# Antibody substitutions against the HigB toxin

The surface covered by this antibody Fv is a patch of β-strands and adjoining loops, where lysine and arginine side chains lie among aromatic, aliphatic and polar ones. It belongs to HigB, the mRNA interferase toxin of the gammaproteobacterial HigB-HigA toxin-antitoxin system. All structures here are predicted, and effects on binding are computed from them rather than measured.

Target sequence: MHVIAKEAFERAIRQFPHDKTALLATYRALKESEYPTPETLKQTFASLDNFRFRHKWWVINIGGNNLRLIAYINFVNKRVFVKHIVTHTEYDKLNAYYRRHAQ

Starting Fv: VH: EVQLVQSGAEVKKPGSSVKVSCKASGYTFTDYGMHWVRQAPGQGLEWIGEIYPGDDYINYNQKFKDRATLTVDKSTSTAYMELSSLRSEDTAVYYCARARSPDDGSYAFGIWGQGTLVTVSS VL: DIQMTQSPSSVSASVGDRVTITCKASQGVDNYLAWYQQKPGKSPKLLIYAVGRRASGVPSRFSDSGSGTDFTLTISSLQPEDFATYFCQQSEGLTFTFGGGTKVEIK

A model of the two together, with the target as the first chain:
Amino acid sequence: MHVIAKEAFERAIRQFPHDKTALLATYRALKESEYPTPETLKQTFASLDNFRFRHKWWVINIGGNNLRLIAYINFVNKRVFVKHIVTHTEYDKLNAYYRRHAQ
Amino acid sequence: EVQLVQSGAEVKKPGSSVKVSCKASGYTFTDYGMHWVRQAPGQGLEWIGEIYPGDDYINYNQKFKDRATLTVDKSTSTAYMELSSLRSEDTAVYYCARARSPDDGSYAFGIWGQGTLVTVSS
Amino acid sequence: DIQMTQSPSSVSASVGDRVTITCKASQGVDNYLAWYQQKPGKSPKLLIYAVGRRASGVPSRFSDSGSGTDFTLTISSLQPEDFATYFCQQSEGLTFTFGGGTKVEIK
């Protein structure tokens, strides 16, 4: 998949240095494979779930339950747009924000 | 002001190559993909491919994969499209274009260069 | 590749007329469809994206509808400045493709 952009993961590694290994593993798994469906992606990322307040947004856990990746994913053109890489606490705040500003 | 300014018109012989430049200004060059689209005289639009200056991603329309080369110079915020083994049917206006937003999934082209006419004739 | 079939290829209409242009995709494109206007000698201009989202500065007489494979651009009351060629574009596929275009001529 094309992960847009690598810099979002590089910023996350600088912000969360204890999660560097998990962040790099997630980036490589997304970049180095193609996932034609959400089901195929869930085989690699068991935590994959919809982000219900935005169409085609998905959530993946990184480092067990430490971080959440929120991304827009197009499974046909194989592009991943990174929206947020945050702690579970910040995820709860973002979830409340997007609920109030649902599309 | 966001702008894409392209190099001037070119006249080429069959079998040669052309390299069109697209200089970007008014935005962070590495935040967006750059797309290339051509239009033969009196015809529709044809997508050639995309390059992301902020990473190592390039994606070509399969039709052009063996003849097109997309590159960037980040120091000058300039994108390049090179088309080799030119034929008369490659006569077209070549556009660079940028998506309207860096991270929405719509891929609608909100910003276009002025176009570069490439004429291929013997 | 996803083929985009656009019709009609041309239309001749009077100022104030309602003009309808259709695009049909060879497979589903969800709402990843955009409409462009192009005047002679000029670059394309984005009108509408993601079905129903008008680009900044585009008049409300331009609207679109559809989902999946069948899409329509409507100009509710044609103005003299609307003389142009119109294209649809899908962005669901790996290769982006455009409709063949519709030339709108003012009588």
């Amino acid at each position: 998949m094309h992960v847009i952009a690598k810099e979002a993961f590089e910023r996350a590694i600088r912000q969360f240095p204890h999660d560097k290994t998990a962040l790099l593993a997630t980036y490589r798994a997304l970049k180095e494979s193609e996932y034609p469906t959400p089901e195929t992606l869930k085989q690699t990322f068991a935590s994959l779930d919809n982000f219900r307040f935005r169409h085609k947004w998905w959530v993946i856990n990184i480092g067990g339950n430490n971080l959440r990746l929120i991304a827009y994913i197009n499974f046909v053109n194989k592009r991943v747009f990174v929206k947020h890489i945050v702690t579970h606490t910040e995820y709860d705040k973002l979830n409340a924000y997007y609920r109030r500003h649902a599309q | 002001e966001v702008q894409l300014v392209q190099s001037g018109a070119e006249v080429k012989k069959p079998g040669s190559s052309v390299k069109v430049s697209c200089k970007a200004s008014g935005y962070t060059f590495t935040d967006y993909g750059m797309h290339w689209v051509r239009q033969a005289p009196g015809q529709g639009l044809e997508w050639i491919g995309e390059i992301y200056p902020g990473d190592d991603y390039i994606n070509y329309n399969q039709k052009f994969k063996d003849r097109a080369t997309l590159t960037v110079d980040k120091s000058t915020s300039t994108a390049y499209m090179e088309l080799s083994s030119l034929r008369s049917e490659d006569t077209a206006v070549y556009y660079c274009a940028r998506a309207r937003s860096p991270d929405d999934g719509s891929y609608a082209f909100g910003i276009w260069g002025q176009g570069t006419l490439v004429t291929v004739s013997s | 590749d996803i083929q985009m079939t656009q019709s009609p290829s041309s239309v001749s209409a009077s100022v104030g007329d309602r003009v309808t242009i259709t695009c049909k995709a060879s497979q589903g494109v969800d709402n990843y469809l955009a409409w462009y206007q192009q005047k002679p000698g000029k670059s394309p201009k984005l009108l509408i994206y993601a079905v129903g989202r008008r680009a900044s500065g585009v008049p409300s007489r331009f609207s679109d509808s559809g989902s999946g494979t069948d899409f329509t651009l409507t100009i509710s009351s044609l103005q003299p400045e609307d003389f142009a060629t119109y294209f649809c574009q899908q962005s669901e596929g790996l290769t982006f493709t455009f409709g063949g275009g519709t030339k709108v001529e003012i009588k």

Binder residues carry the label VH or VL, and numbering runs sequentially along each chain, without an antibody numbering scheme. Each design is made from and compared with the parent, meaning the best design so far.

## The CDR-H3 and CDR-L1 sides of the site

Q: What does VH D104G do to the starting Fv?

A: It is predicted to impair binding. VH Asp104, in CDR-H3, only grazes target Lys83, and the glycine design cannot be placed reliably on the target. The acid may offer useful charge near the lysine, or glycine may loosen the loop.

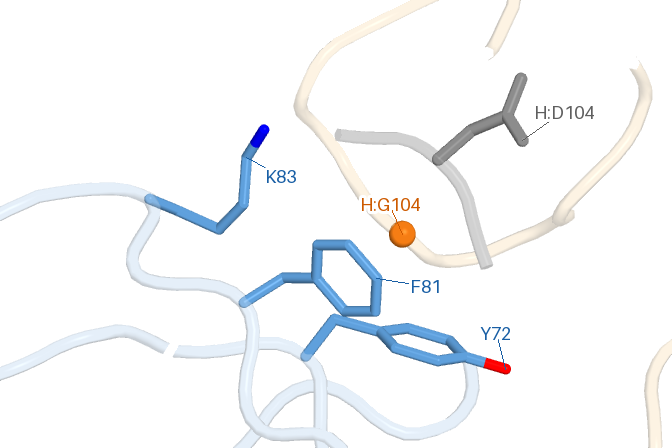
VH D104G near target Tyr72, Phe81 and Lys83, with the old side chain gray, the new residue orange and target residues blue. These views use one predicted model apiece and draw its polar contacts as dashes; the text counts only contacts that most of the models share.

Q: How does VL D30A, in CDR-L1, compare with the parent?

A: A weaker binder is expected. VL Asp30 hydrogen-bonds to target His55 and forms a salt bridge with target Lys56. A methyl group can do neither, which probably explains why no dependable pose emerges.

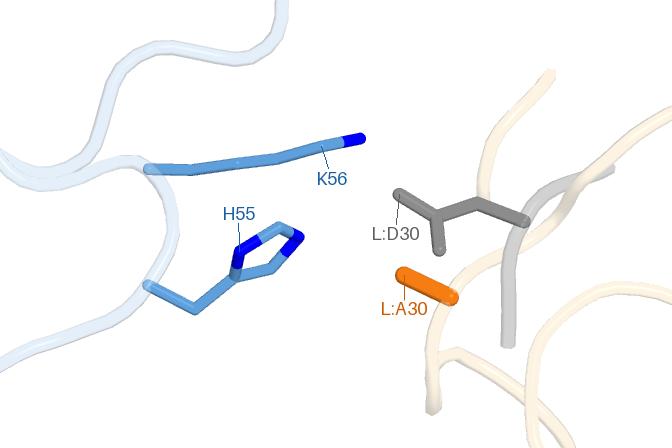
VL D30A beside target His55 and Lys56.

## Around CDR-H2, CDR-L3 and their neighbors

Q: What follows from VH Y57F + VH D104R?

A: The modelled interface deteriorates sharply, leaving the pose uncertain. In the parent, VH Tyr57 rests against target His2. Phenylalanine keeps the ring but drops the hydroxyl, while VH Arg104 would put positive charge near target Lys83. Repulsion is plausible, but the two effects cannot be separated.

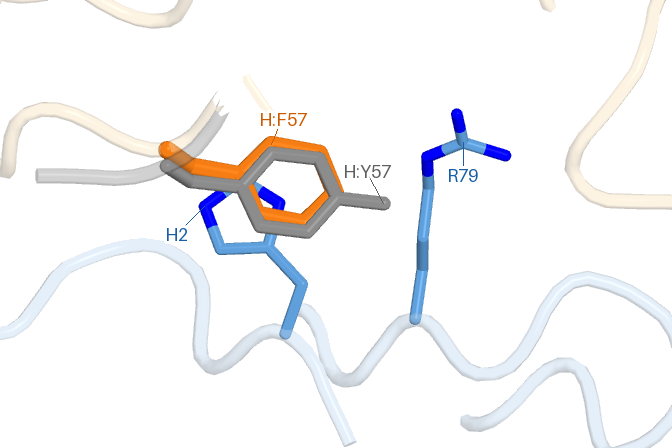
VH Y57F, laid onto the parent's pose, with target His2 and Arg79.

Q: How does VL G93F, in CDR-L3, fare?

A: Predicted binding is impaired. VL Gly93 lies just within reach of target Val76, Asn77 and Arg79. A ring might crowd this spot or distort the loop, though the model is too uncertain to show either.

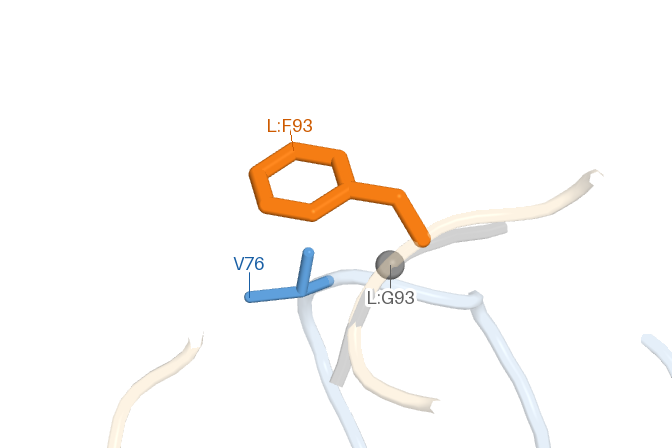
VL G93F next to target Val76.

Q: What is the effect of VL D30Q + VL L94N?

A: This design is expected to be a weaker binder, and its placement is unresolved. Glutamine lacks the charge that pairs VL Asp30 with target Lys56, and asparagine replaces a leucine that lies against target Asn77. Either change could be responsible.

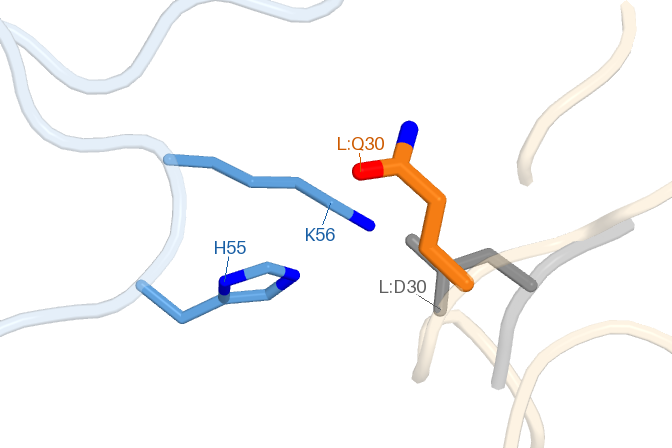
VL D30Q with target His55 and Lys56.

Q: What about VL G93L?

A: The modelled interface deteriorates. The glycine's glancing contacts with target Val76, Asn77 and Arg79 give way to an ill-defined pose. Since aromatic and aliphatic replacements both lose ground, the position may need glycine's small size or backbone freedom.

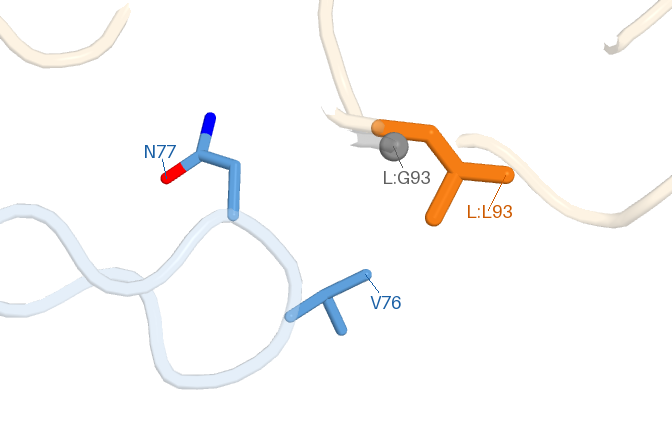
VL G93L near target Val76 and Asn77.

## Across the strand face and its edges

Q: How does VH Y107W + VL R53S compare?

A: The pair is predicted to impair binding, with no trustworthy arrangement of the complex. VH Tyr107 sits against target Arg79 and Phe81, where tryptophan may be too bulky. VL Arg53 only brushes target Gln103, but its loss could also contribute.

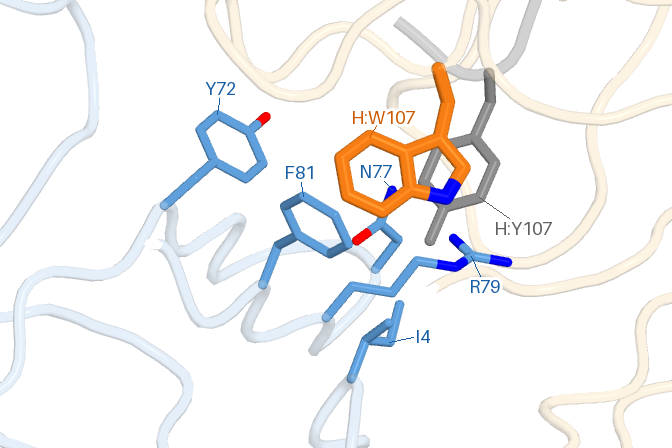
VH Y107W among target Ile4, Tyr72, Asn77, Arg79 and Phe81.

Q: What happens with VH D55Q + VL D30Y?

A: Binding is expected to weaken. VH Asp55 hydrogen-bonds to target His2, and VL Asp30 engages target His55 and Lys56. The new contacts cannot be determined. Removing two acids may suit this basic surface poorly, though neither substitution is isolated.

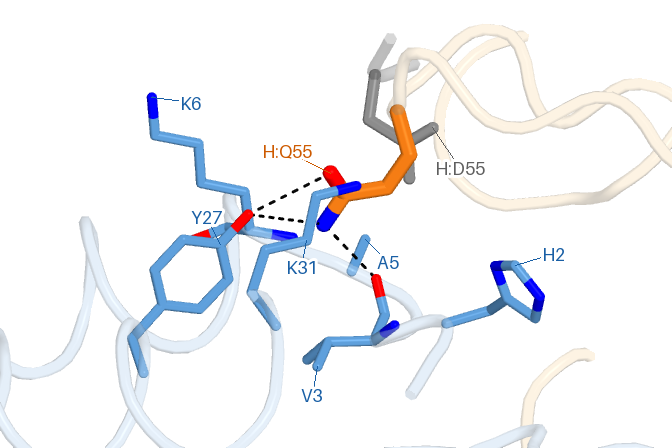
VH D55Q with target His2, Val3, Ala5, Lys6, Tyr27 and Lys31.

Q: What does VH G33Y, in CDR-H1, do?

A: It is predicted to improve binding greatly, and this design becomes the parent. Glycine makes no consistent contact, whereas tyrosine hydrogen-bonds to target His2 and nestles against target His2, Ile4, Arg79 and Phe81. The ring appears to fill vacant space over the strands, where both nonpolar surface and a polar partner are available.

Elsewhere, VH Asp55 gains packing against target His2. The apparent costs are tolerated: VH Asp56 loses its salt bridge to target Lys31, VL Phe96 loses its packing against target Arg79, and VH Asp31 comes close to the like charge of target Glu7.

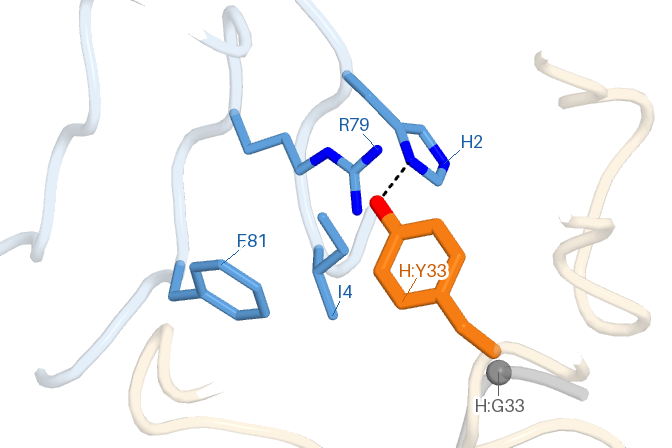
VH G33Y with target His2, Ile4, Arg79 and Phe81.

## CDR-L3 and the target loops

Q: With VH Tyr33 in place, what does VL F96D change?

A: Predicted binding is essentially unchanged, so the parent stays. VL Phe96 now only skims target Asn77 and Arg79, and aspartate makes no lasting contact, suggesting that the ring contributes little in this parent. VH Asp31 also ceases to lie close to target Glu7.

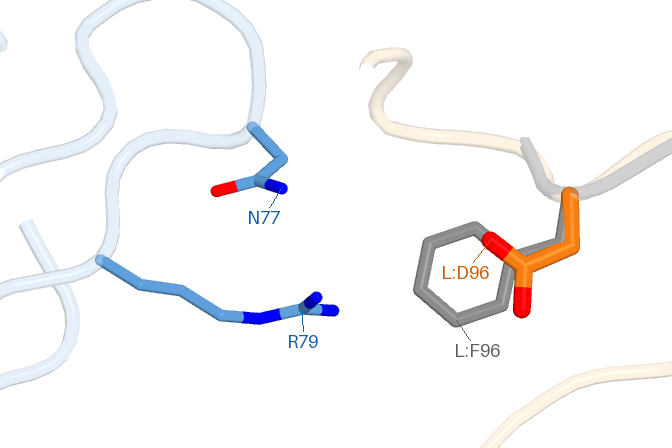
VL F96D near target Asn77 and Arg79.

Q: How does VL E92A fare?

A: The modelled interface deteriorates. VL Glu92 forms a salt bridge with target Lys56, hydrogen-bonds to target Asn74 and leans on target Val76. Alanine keeps only faint contact with target Asn74, Val76 and Asn77, and VL Asp30 loses packing against target His55. These losses seem to outweigh the separation of VH Asp31 from target Glu7.

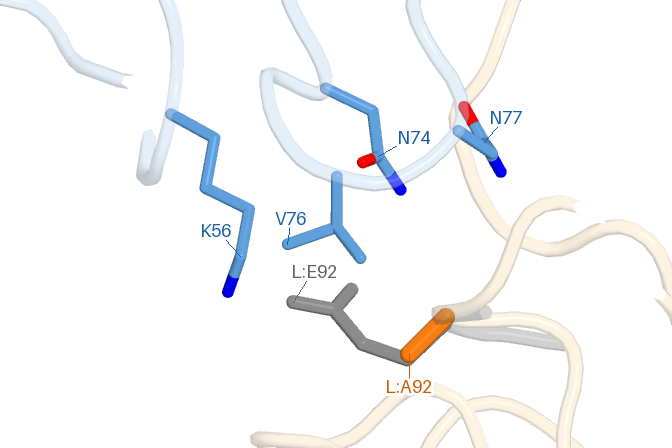
VL E92A with target Lys56, Asn74, Val76 and Asn77.

## Around target His2, Arg79 and Phe81

Q: What results from VH E50M + VH D104V?

A: A much weaker binder is expected, with no settled pose. Methionine cannot reproduce the salt bridge from VH Glu50 to target Arg79, and valine removes an acid lying at the fringe of target Phe81 and Lys83. The salt bridge is an obvious suspect, but VH position 104 is also sensitive when changed alone.

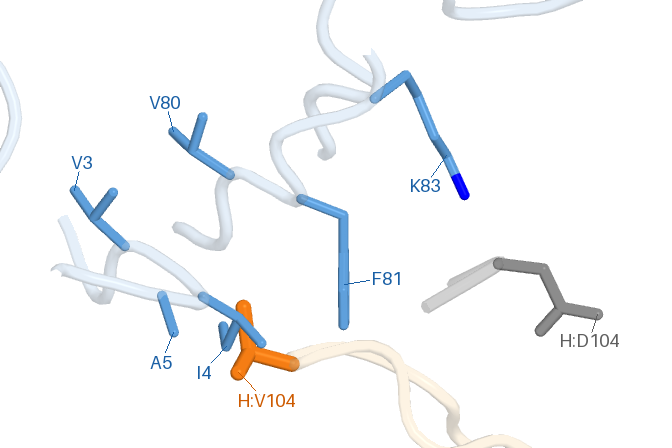
VH D104V, laid onto the parent's pose, with target Val3, Ile4, Ala5, Val80, Phe81 and Lys83.

Q: What is the effect of VH Y57N?

A: It is predicted to impair binding severely. VH Tyr57 lies against target His2, and the asparagine design has no reliable placement. A short amide probably cannot replace the broad surface that the ring offers the histidine.

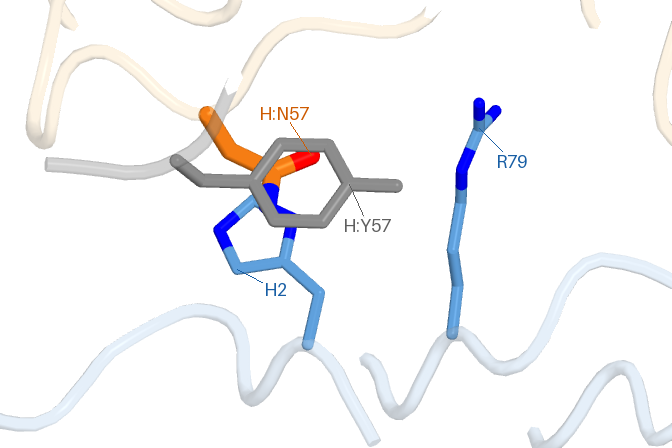
VH Y57N beside target His2 and Arg79.

Q: How does VH Y107M + VL S91M compare?

A: The modelled interface improves markedly, and both substitutions pass into the new parent. VH Tyr107 packs against target Asn77, Arg79 and Phe81, and methionine keeps the latter two contacts. VL Met91 retains serine's backbone hydrogen bond to target Asn77. VL Leu94 gains packing against target Lys78, and VH Asp31 is no longer close to target Glu7.

Flexible methionines may allow a better fit, but these modest contact changes do not explain so large a gain, and neither substitution can be credited alone.

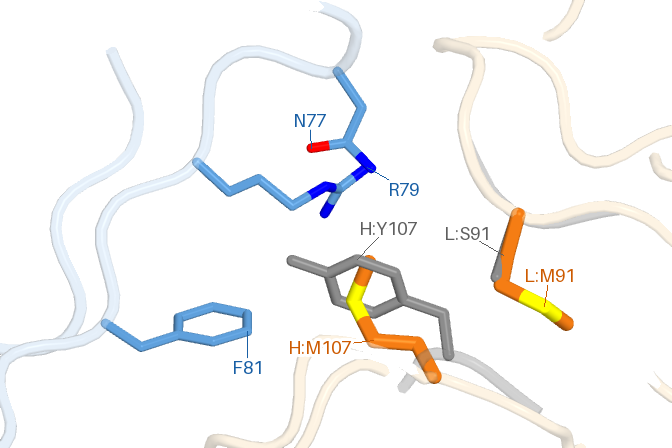
VH Y107M + VL S91M with target Asn77, Arg79 and Phe81.

Q: What does VH Y33K do to this parent?

A: Far weaker binding is expected, and the pose becomes uncertain. Here VH Tyr33 hydrogen-bonds to target His2 and Arg79 while packing against both, and against target Ile4 and Phe81. Lysine lacks the flat ring and would bring positive charge toward the arginine, so lost packing and repulsion are both plausible causes.

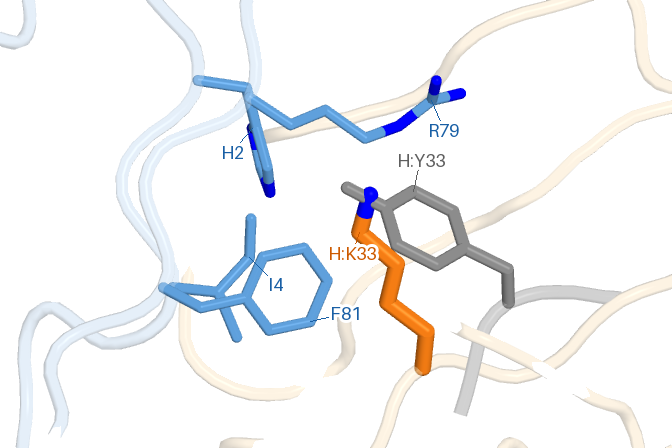
VH Y33K with target His2, Ile4, Arg79 and Phe81.

## The whole interface

The best design carries VH G33Y + VH Y107M + VL S91M. Its interface is modelled with confidence, and it is predicted to bind far better than the starting Fv.

Final Fv: VH: EVQLVQSGAEVKKPGSSVKVSCKASGYTFTDYYMHWVRQAPGQGLEWIGEIYPGDDYINYNQKFKDRATLTVDKSTSTAYMELSSLRSEDTAVYYCARARSPDDGSMAFGIWGQGTLVTVSS VL: DIQMTQSPSSVSASVGDRVTITCKASQGVDNYLAWYQQKPGKSPKLLIYAVGRRASGVPSRFSDSGSGTDFTLTISSLQPEDFATYFCQQMEGLTFTFGGGTKVEIK

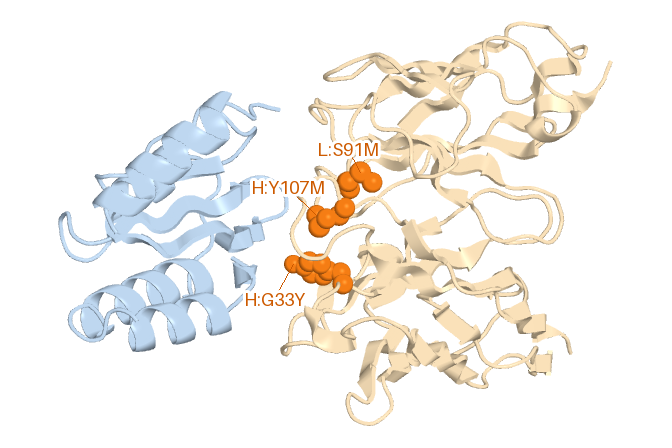
The final complex, with the target pale blue, the binder pale orange and side chains that differ from the start as orange spheres.

Over target His2, Ile4, Arg79 and Phe81, the predictions favor side chains that cover the strands. Tyrosine at VH 33 is the clearest case, supplying both packing and hydrogen bonds. VH Tyr57 and the untested VH Tyr52 add rings against target His2. Methionines at VH 107 and VL 91 are favored as a pair.

Around that center, the favored designs meet the target's basic residues with acids: VL Asp30 and VL Glu92 at Lys56, VH Glu50 at Arg79, and VH Asp103 at Lys83. Single substitutions support the two VL acids, while the evidence for the VH pair is less direct.

The predictions argue against removing the acids facing target Lys56, replacing VH Asp104, adding bulk at VL Gly93, or putting lysine at VH 33 or asparagine at VH 57. VL 96 appears more tolerant, accepting aspartate with VH Tyr33 present.